# Side-chain substitutions in a nanobody against ribosome-binding factor A

A helical arginine of Succinivibrionaceae ribosome-binding factor A stands out at this site, because all three complementarity-determining regions (CDRs) of the starting nanobody reach it. The structures and binding effects described here are computed predictions, not experimental results.

Target sequence: MPAKKSYGRNERVAAAVRRELADVLQNELKDPRVKNATITEVDVSPDLRNARVYISFLTDDEEEIKSAMTGLKSAKGFLRSQLAARLNLRYMPQLDLRYDSLVTESMKIDALIRKGLHKD

Starting nanobody: EVQLLESGGGEVQPGGSLRLSCAASGFTSDEYDDSWYRQAPGKQREWVSVIDSDGRIQYAESVKGRFTISRDNAKNTLYLQMSSLRAEDTAVYYCVRLQKDEDDDYGGWEQYWGQGTLVTVKP

Predicted complex (target, then binder):
Amino acid sequence: MPAKKSYGRNERVAAAVRRELADVLQNELKDPRVKNATITEVDVSPDLRNARVYISFLTDDEEEIKSAMTGLKSAKGFLRSQLAARLNLRYMPQLDLRYDSLVTESMKIDALIRKGLHKD
Amino acid sequence: EVQLLESGGGEVQPGGSLRLSCAASGFTSDEYDDSWYRQAPGKQREWVSVIDSDGRIQYAESVKGRFTISRDNAKNTLYLQMSSLRAEDTAVYYCVRLQKDEDDDYGGWEQYWGQGTLVTVKP
């Protein structure tokens, strides 16, 4: 076993964060700016202090994306409190909420292809 | 030496009111979230309300409009004003603080729970 306490522990915490946070976003967060939020990846650092959460939305509208991210960041305390209790974590990793531009970039590429335009 | 101490629980009739208090002591950070949770006998623990480090407030749908969370930072005390109480509000109520870790090379938050105060709403 590696000297980092246990094999795959940060991966197990990341999976749990992904599952529970998805439920919170779908069922508990009532901010109307946050629509169709999807967690695309969760990375938890080996020391379990940081959880980076990548989030996408079903839109390519930059103003809707900005508004949704503002809503998520304003709810950060709610999100971390819900997660800490659900996971029974004495030490809750800091949530680092990131917009996942790969989904939006894929939408833009698909639109350009449909219009016969070159990729940017 | 960190402590959260709830008080104000008791027995009340349906439709009645209670005010819960949670005194916090020994905390050194000025960044913290404060929450109320409850657990009825034989049930899973349920989130009730939160007031985060920025003062933003949220409620569970089941208590919205009936419960009011507030915090007095000068007294380091969290409150839950409960009104229009129903039998299904019977539970042990817990005060919970999530305090920003001051040794925060990566950041993180420590979770602390009080011992709880019992609220009983007669059927």

Numbering is sequential along each chain and follows no antibody scheme. The arginine, target R80, forms a salt bridge with binder D33, hydrogen-bonds to binder S53 and lies against binder L98 and W109. Nearby, CDR2 and the framework cover target F78, while CDR3 runs along the target loop from L89 to M92. Each trial modifies the best nanobody so far, called the parent sequence, and is compared with it.

## 1. Y106→F + G107→N

Predicted affinity decreases sharply with Y106→F + G107→N. In the parent CDR3, Y106 rests on target R49, and G107 grazes target R49, Y91 and Q94. The variant cannot be placed reliably. Phenylalanine removes only a hydroxyl, whereas asparagine adds bulk and restricts the backbone, making it the likelier cause, although the effects are not separated.

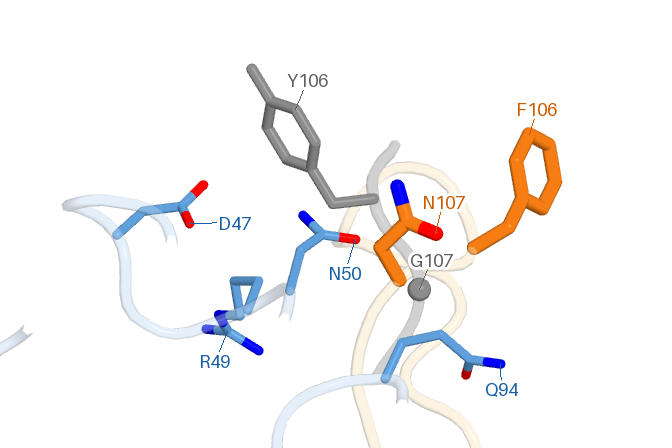
Y106→F + G107→N, with old side chains in gray, new ones in orange and target D47, R49, N50 and Q94 in blue. Each close-up shows one of several predicted models, with close polar atoms joined by dashes; a bond that most other predictions lack is treated as absent in the text.

## 2. S53→G + G108→A

S53→G + G108→A is predicted to impair binding severely. Glycine removes the CDR2 hydroxyl that bonds to target R80, while alanine adds a methyl where CDR3 skims target R49 and Y91 through Q94. No dependable complex emerges, and either substitution could be responsible.

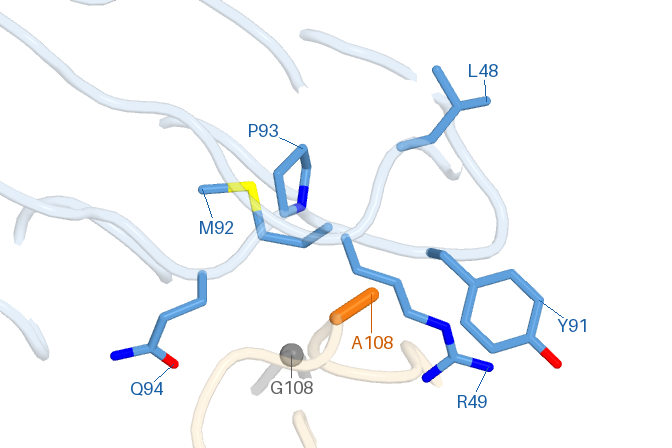
G108→A beside target L48, R49 and Y91 through Q94.

## 3. D33→S + R56→L

With D33→S + R56→L, predicted affinity decreases greatly. Parent D33 in CDR1 pairs with target R80 and hydrogen-bonds to target S81, and R56 in CDR2 lies against target S74. The variant's placement is uncertain. Serine cannot supply the charge that complements R80, which is a plausible cause, but the leucine may also contribute.

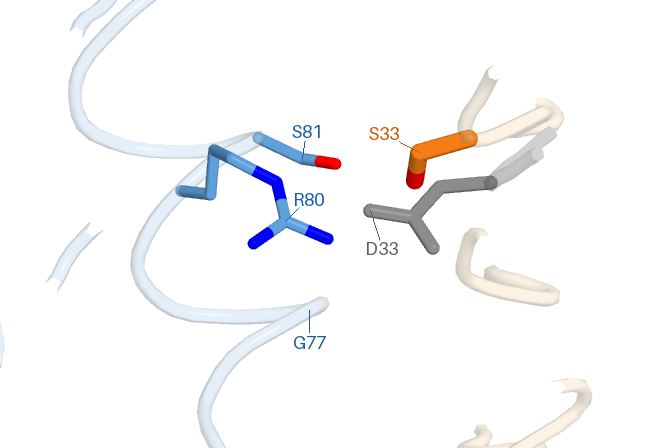
D33→S beside target G77, R80 and S81.

## 4. R56→N + Y106→G

R56→N + Y106→G is predicted to improve binding, and the variant becomes the parent sequence. N56 keeps the contact with target S74 and adds a hydrogen bond to its backbone, an interaction well suited to a short amide. G106 gives up the ring's packing against target R49 and only brushes the surface. The new bond may explain the gain, but neither substitution is tested alone.

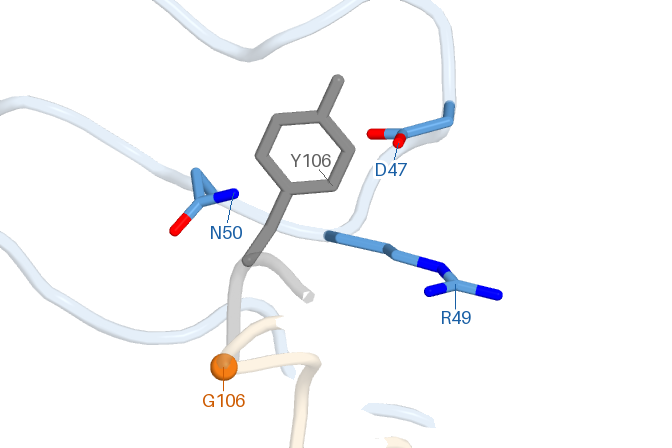
Y106→G beside target D47, R49 and N50.

## 5. G106→S + E110→D

Predicted affinity is essentially unchanged by G106→S + E110→D, so the parent sequence is retained. Like glycine, S106 makes only glancing contact with target R49 and Q94. D110 keeps the negative charge but is shorter than glutamate, and packing against target Y91 fades to a light touch. That packing appears dispensable in this setting.

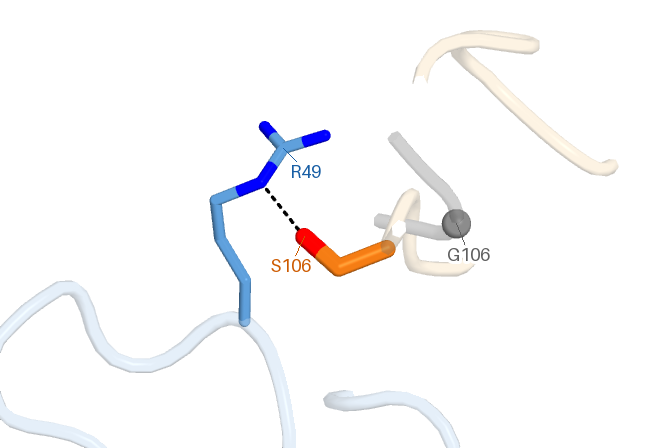
G106→S beside target R49.

## 6. G108→R + Q111→P

A large decrease in predicted affinity follows G108→R + Q111→P. The parent's G108 backbone bonds to target Y91. Binder Q111 bonds to the backbone of target A84, A85 and L89 and pairs its own main chain with that of target R90. The variant has no reliable binding geometry. Proline lacks both the side-chain amide and the backbone NH, so it probably dismantles this network, though the bulky arginine could also interfere.

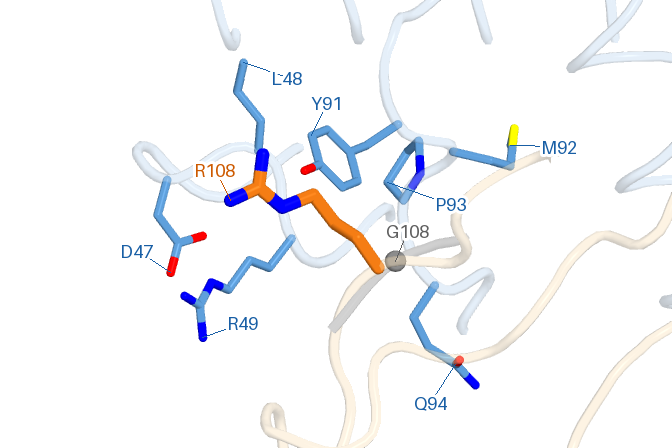
G108→R beside target D47 through R49 and Y91 through Q94.

## 7. N56→E + G107→I

N56→E + G107→I is predicted to impair binding strongly. Glutamate cannot donate a hydrogen bond to the target S74 backbone as asparagine can, and isoleucine introduces a branched side chain close to target R49, Y91 and Q94. Both are plausible liabilities, but there is no trustworthy model of the complex to distinguish them.

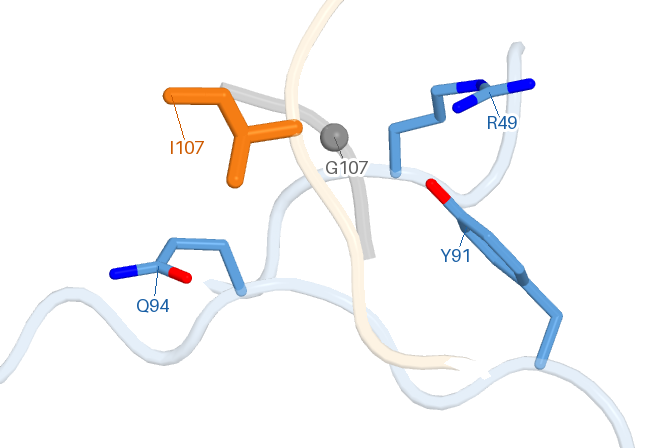
G107→I beside target R49, Y91 and Q94.

## 8. N56→D

Predicted affinity decreases with N56→D. Aspartate loses the hydrogen bond to the target S74 backbone and scarcely contacts that residue. Elsewhere, binder Q111 loses its bond to the target A85 backbone. Because asparagine and aspartate are nearly the same size, the result suggests that a neutral hydrogen-bond donor suits this spot better than a carboxylate.

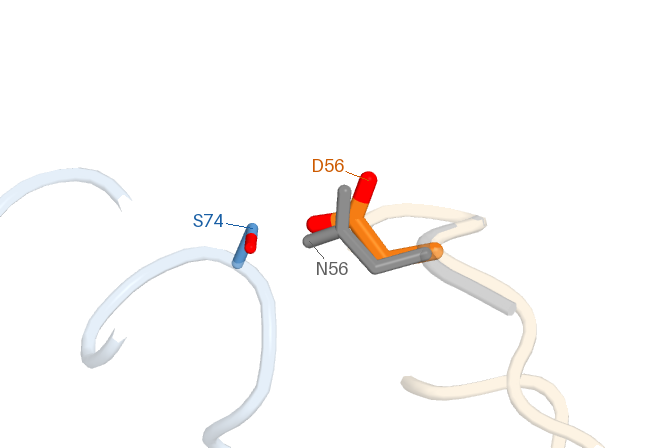
N56→D beside target S74.

## 9. L98→G + D105→E

The CDR3 pair L98→G + D105→E is predicted to impair binding. Glycine abandons the leucine's packing against target R80 and A84, and binder Q111 loses its bonds to the backbone of target A84, A85 and L89. Neither acid at position 105 contacts the target consistently. The missing leucine is therefore the more likely cause, perhaps because its bulk also helps position Q111.

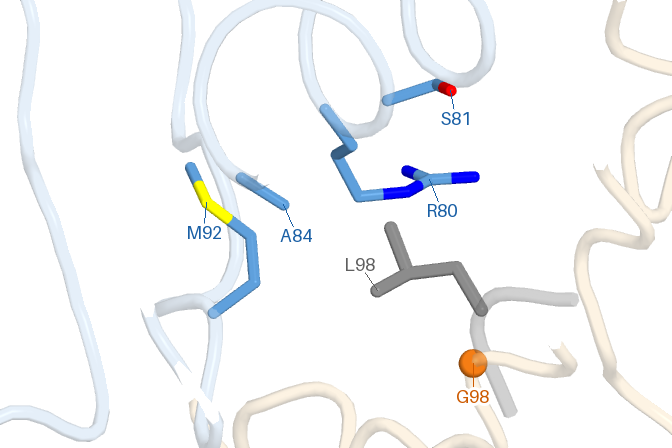
L98→G beside target R80, S81, A84 and M92.

## 10. G107→L

On its own, G107→L sharply decreases predicted affinity. Leucine settles against target R49 and Q94, which glycine hardly reaches, but neighboring binder G108 loses its backbone hydrogen bond to target Y91. The added packing does not compensate. Consistent with the asparagine and isoleucine variants, the loop may need a backbone shape or close approach that glycine permits.

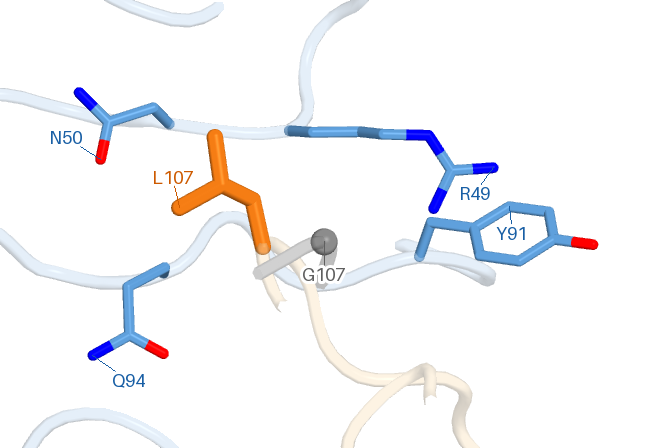
G107→L beside target R49, N50, Y91 and Q94.

## 11. Y32→T + G108→T

Predicted affinity increases with Y32→T + G108→T, and both substitutions are carried forward. Position 32 in CDR1 has no persistent target contact before or after. T108 exchanges the backbone bond to target Y91 for packing against target R49. Binder D101 also releases Y91, while binder E110 gains packing and a salt bridge with target R90.

CDR3 seems to settle into a more favorable arrangement, although an indirect contribution from T32 cannot be excluded. Position 108 can evidently hold a side chain, so the earlier alanine and arginine results do not reflect a strict need for glycine.

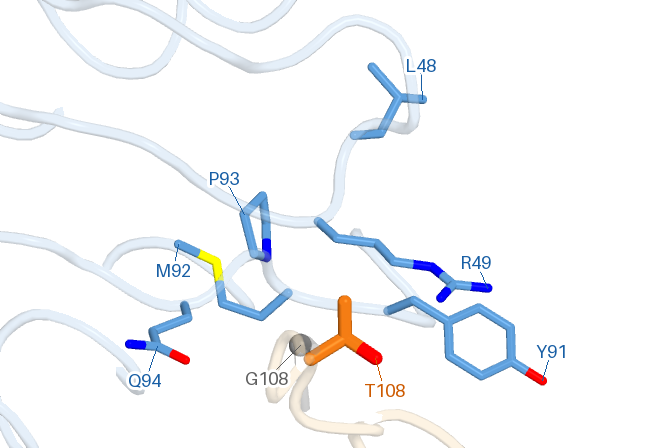
G108→T beside target L48, R49 and Y91 through Q94.

## 12. W109→E

W109→E is predicted to impair binding severely. The CDR3 tryptophan lies against target R80, and its main chain hydrogen-bonds to that of target M92. With glutamate, no well-defined complex is obtained. Although an acid could in principle pair with R80, it apparently cannot replace a broad aromatic face against the arginine.

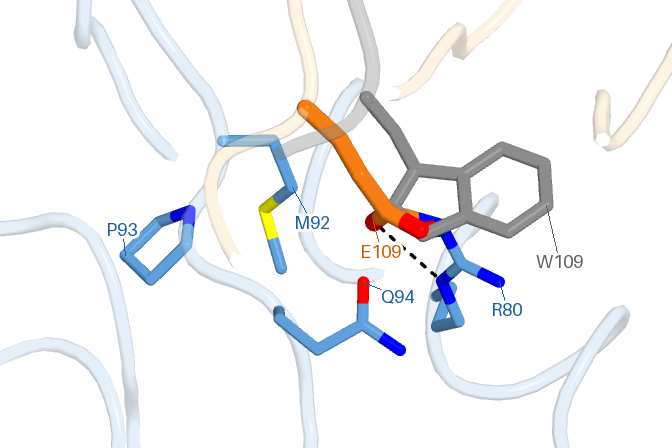
W109→E beside target R80, M92, P93 and Q94.

## 13. D104→T

D104→T leaves predicted affinity about the same and is not adopted. In the current parent sequence, D104 in CDR3 touches target R49 and forms a salt bridge with it, whereas threonine makes no lasting contact. This ion pair may contribute little, as is common when water competes for the charges.

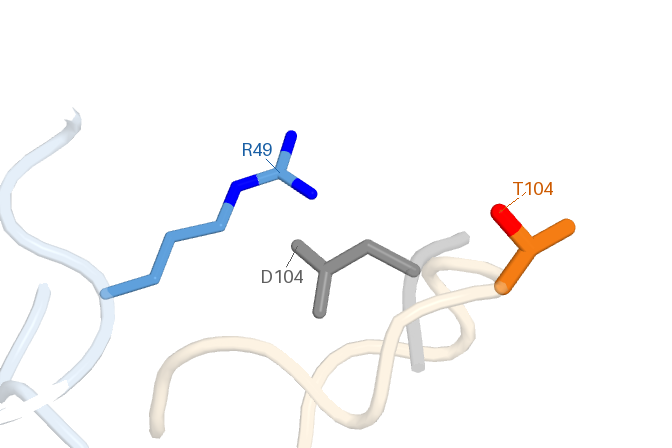
D104→T beside target R49.

## 14. D33→K

Predicted affinity decreases steeply with D33→K. The parent aspartate sits against target G77 and pairs with target R80. The variant cannot be positioned with confidence, but lysine would replace that attraction with repulsion and require more room. Together with the earlier serine variant, this supports a preference for negative charge at position 33.

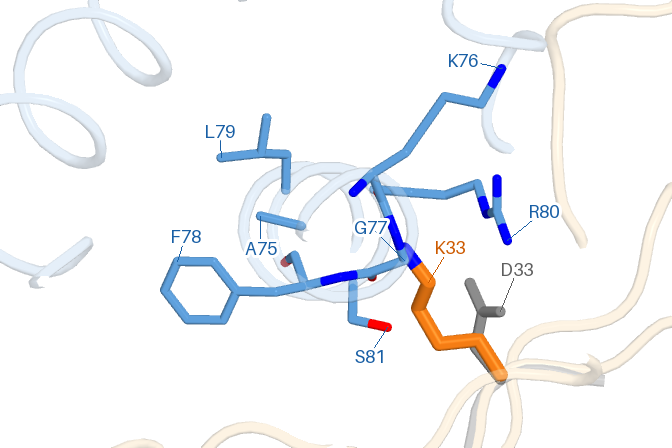
D33→K laid onto the parent's pose, beside target A75 through S81.

## 15. G107→L + E110→R

G107→L + E110→R is predicted to impair binding greatly. L107 gains packing against target R49 and a main-chain hydrogen bond with target Q94. R110 stays against target Y91 and hydrogen-bonds to it, but the salt bridge and packing with target R90 disappear. Reversing the charge near R90 is probably unfavorable. However, G107→L alone is very damaging in an earlier parent sequence, so the arginine's share is unknown.

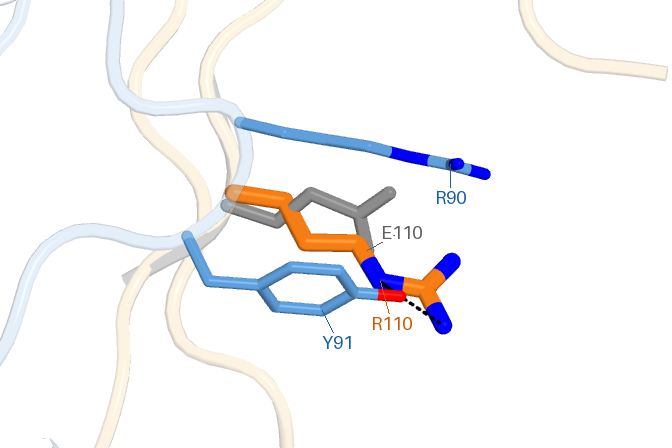
E110→R beside target R90 and Y91.

## 16. G106→D

G106→D has no clear effect on predicted affinity, and the parent sequence stands. Glycine skirts target R49 and Q94, and aspartate adds only a faint contact with target N50, forming no salt bridge with R49. As with serine, a small polar side chain seems to be tolerated at this edge of the interface.

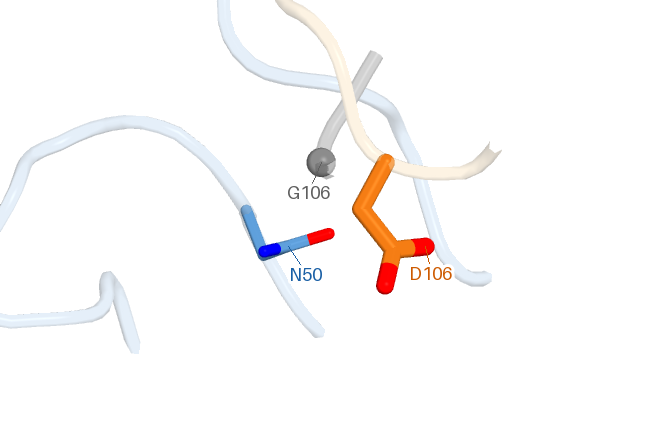
G106→D beside target N50.

## 17. Q58→Y

Q58→Y is predicted to improve binding and enters the parent sequence. The CDR2 glutamine rests only on target F78, whereas tyrosine also reaches target L29 and A75. Binder S53 regains its hydrogen bond to target R80 as well. The gain belongs to this single substitution, probably because an aromatic ring covers the nonpolar patch more fully than a flexible amide does.

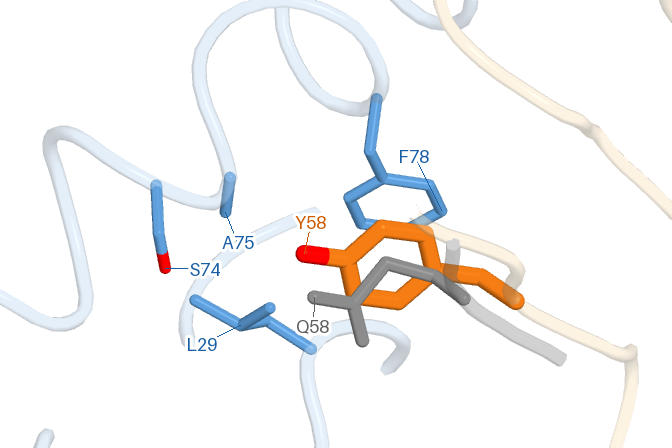
Q58→Y beside target L29, S74, A75 and F78.

## 18. V50→Q + Y58→F

Predicted affinity decreases with V50→Q + Y58→F. In CDR2, Q50 remains against target F78 and adds hydrogen bonds to target S81 and the G77 backbone, while F58 keeps target A75 and F78 but loses L29. Binder L98 gains contact with target S81, and framework R45 loses its bond to target N88. The cost of burying a polar amide or the lost contacts may outweigh the new bonds, but the substitutions cannot be judged separately.

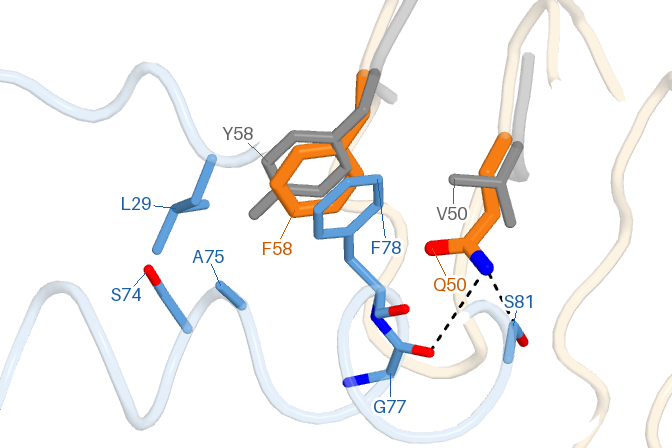
V50→Q + Y58→F beside target L29, S74, A75, G77, F78 and S81.

## The resulting design and the target's preferences

The best design comes from trial 17 and carries Y32→T + R56→N + Q58→Y + Y106→G + G108→T. Its predicted binding is much better than that of the starting nanobody, and its interface is modelled with confidence.

Final nanobody: EVQLLESGGGEVQPGGSLRLSCAASGFTSDETDDSWYRQAPGKQREWVSVIDSDGNIYYAESVKGRFTISRDNAKNTLYLQMSSLRAEDTAVYYCVRLQKDEDDDGGTWEQYWGQGTLVTVKP

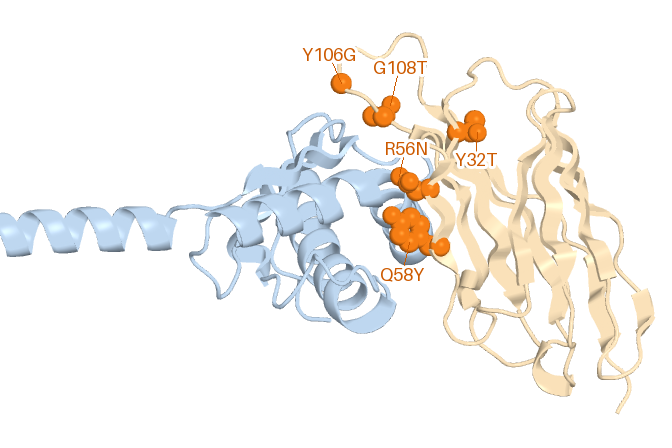
The final complex, with the target in pale blue, the binder in pale orange and side chains that differ from the start as orange spheres.

The predictions favor surrounding target R80 with an acid at binder position 33, a large aromatic at 109 and an aliphatic side chain at 98, with S53 supplying a hydrogen bond. Over target F78, they favor nonpolar cover from binder W47 and V50, extended toward target L29 and A75 by tyrosine at 58. A neutral amide at 56 suits the target S74 backbone.

Along the target loop, binder W109 and Q111 provide main-chain pairing, and the Q111 amide adds further bonds. The favored arrangement also places threonine at 108 against target R49 and glutamate at 110 against target R90, although neither contribution is isolated. Binder positions 104 and 106 are more permissive.

The predictions argue against a side chain at 107, positive charge at 33, and an acid at 56 or 109. On the less direct evidence of paired substitutions, glycine at 98 and proline at 111 are also best avoided. Extra contacts are not enough to raise predicted affinity when they come at the expense of these features.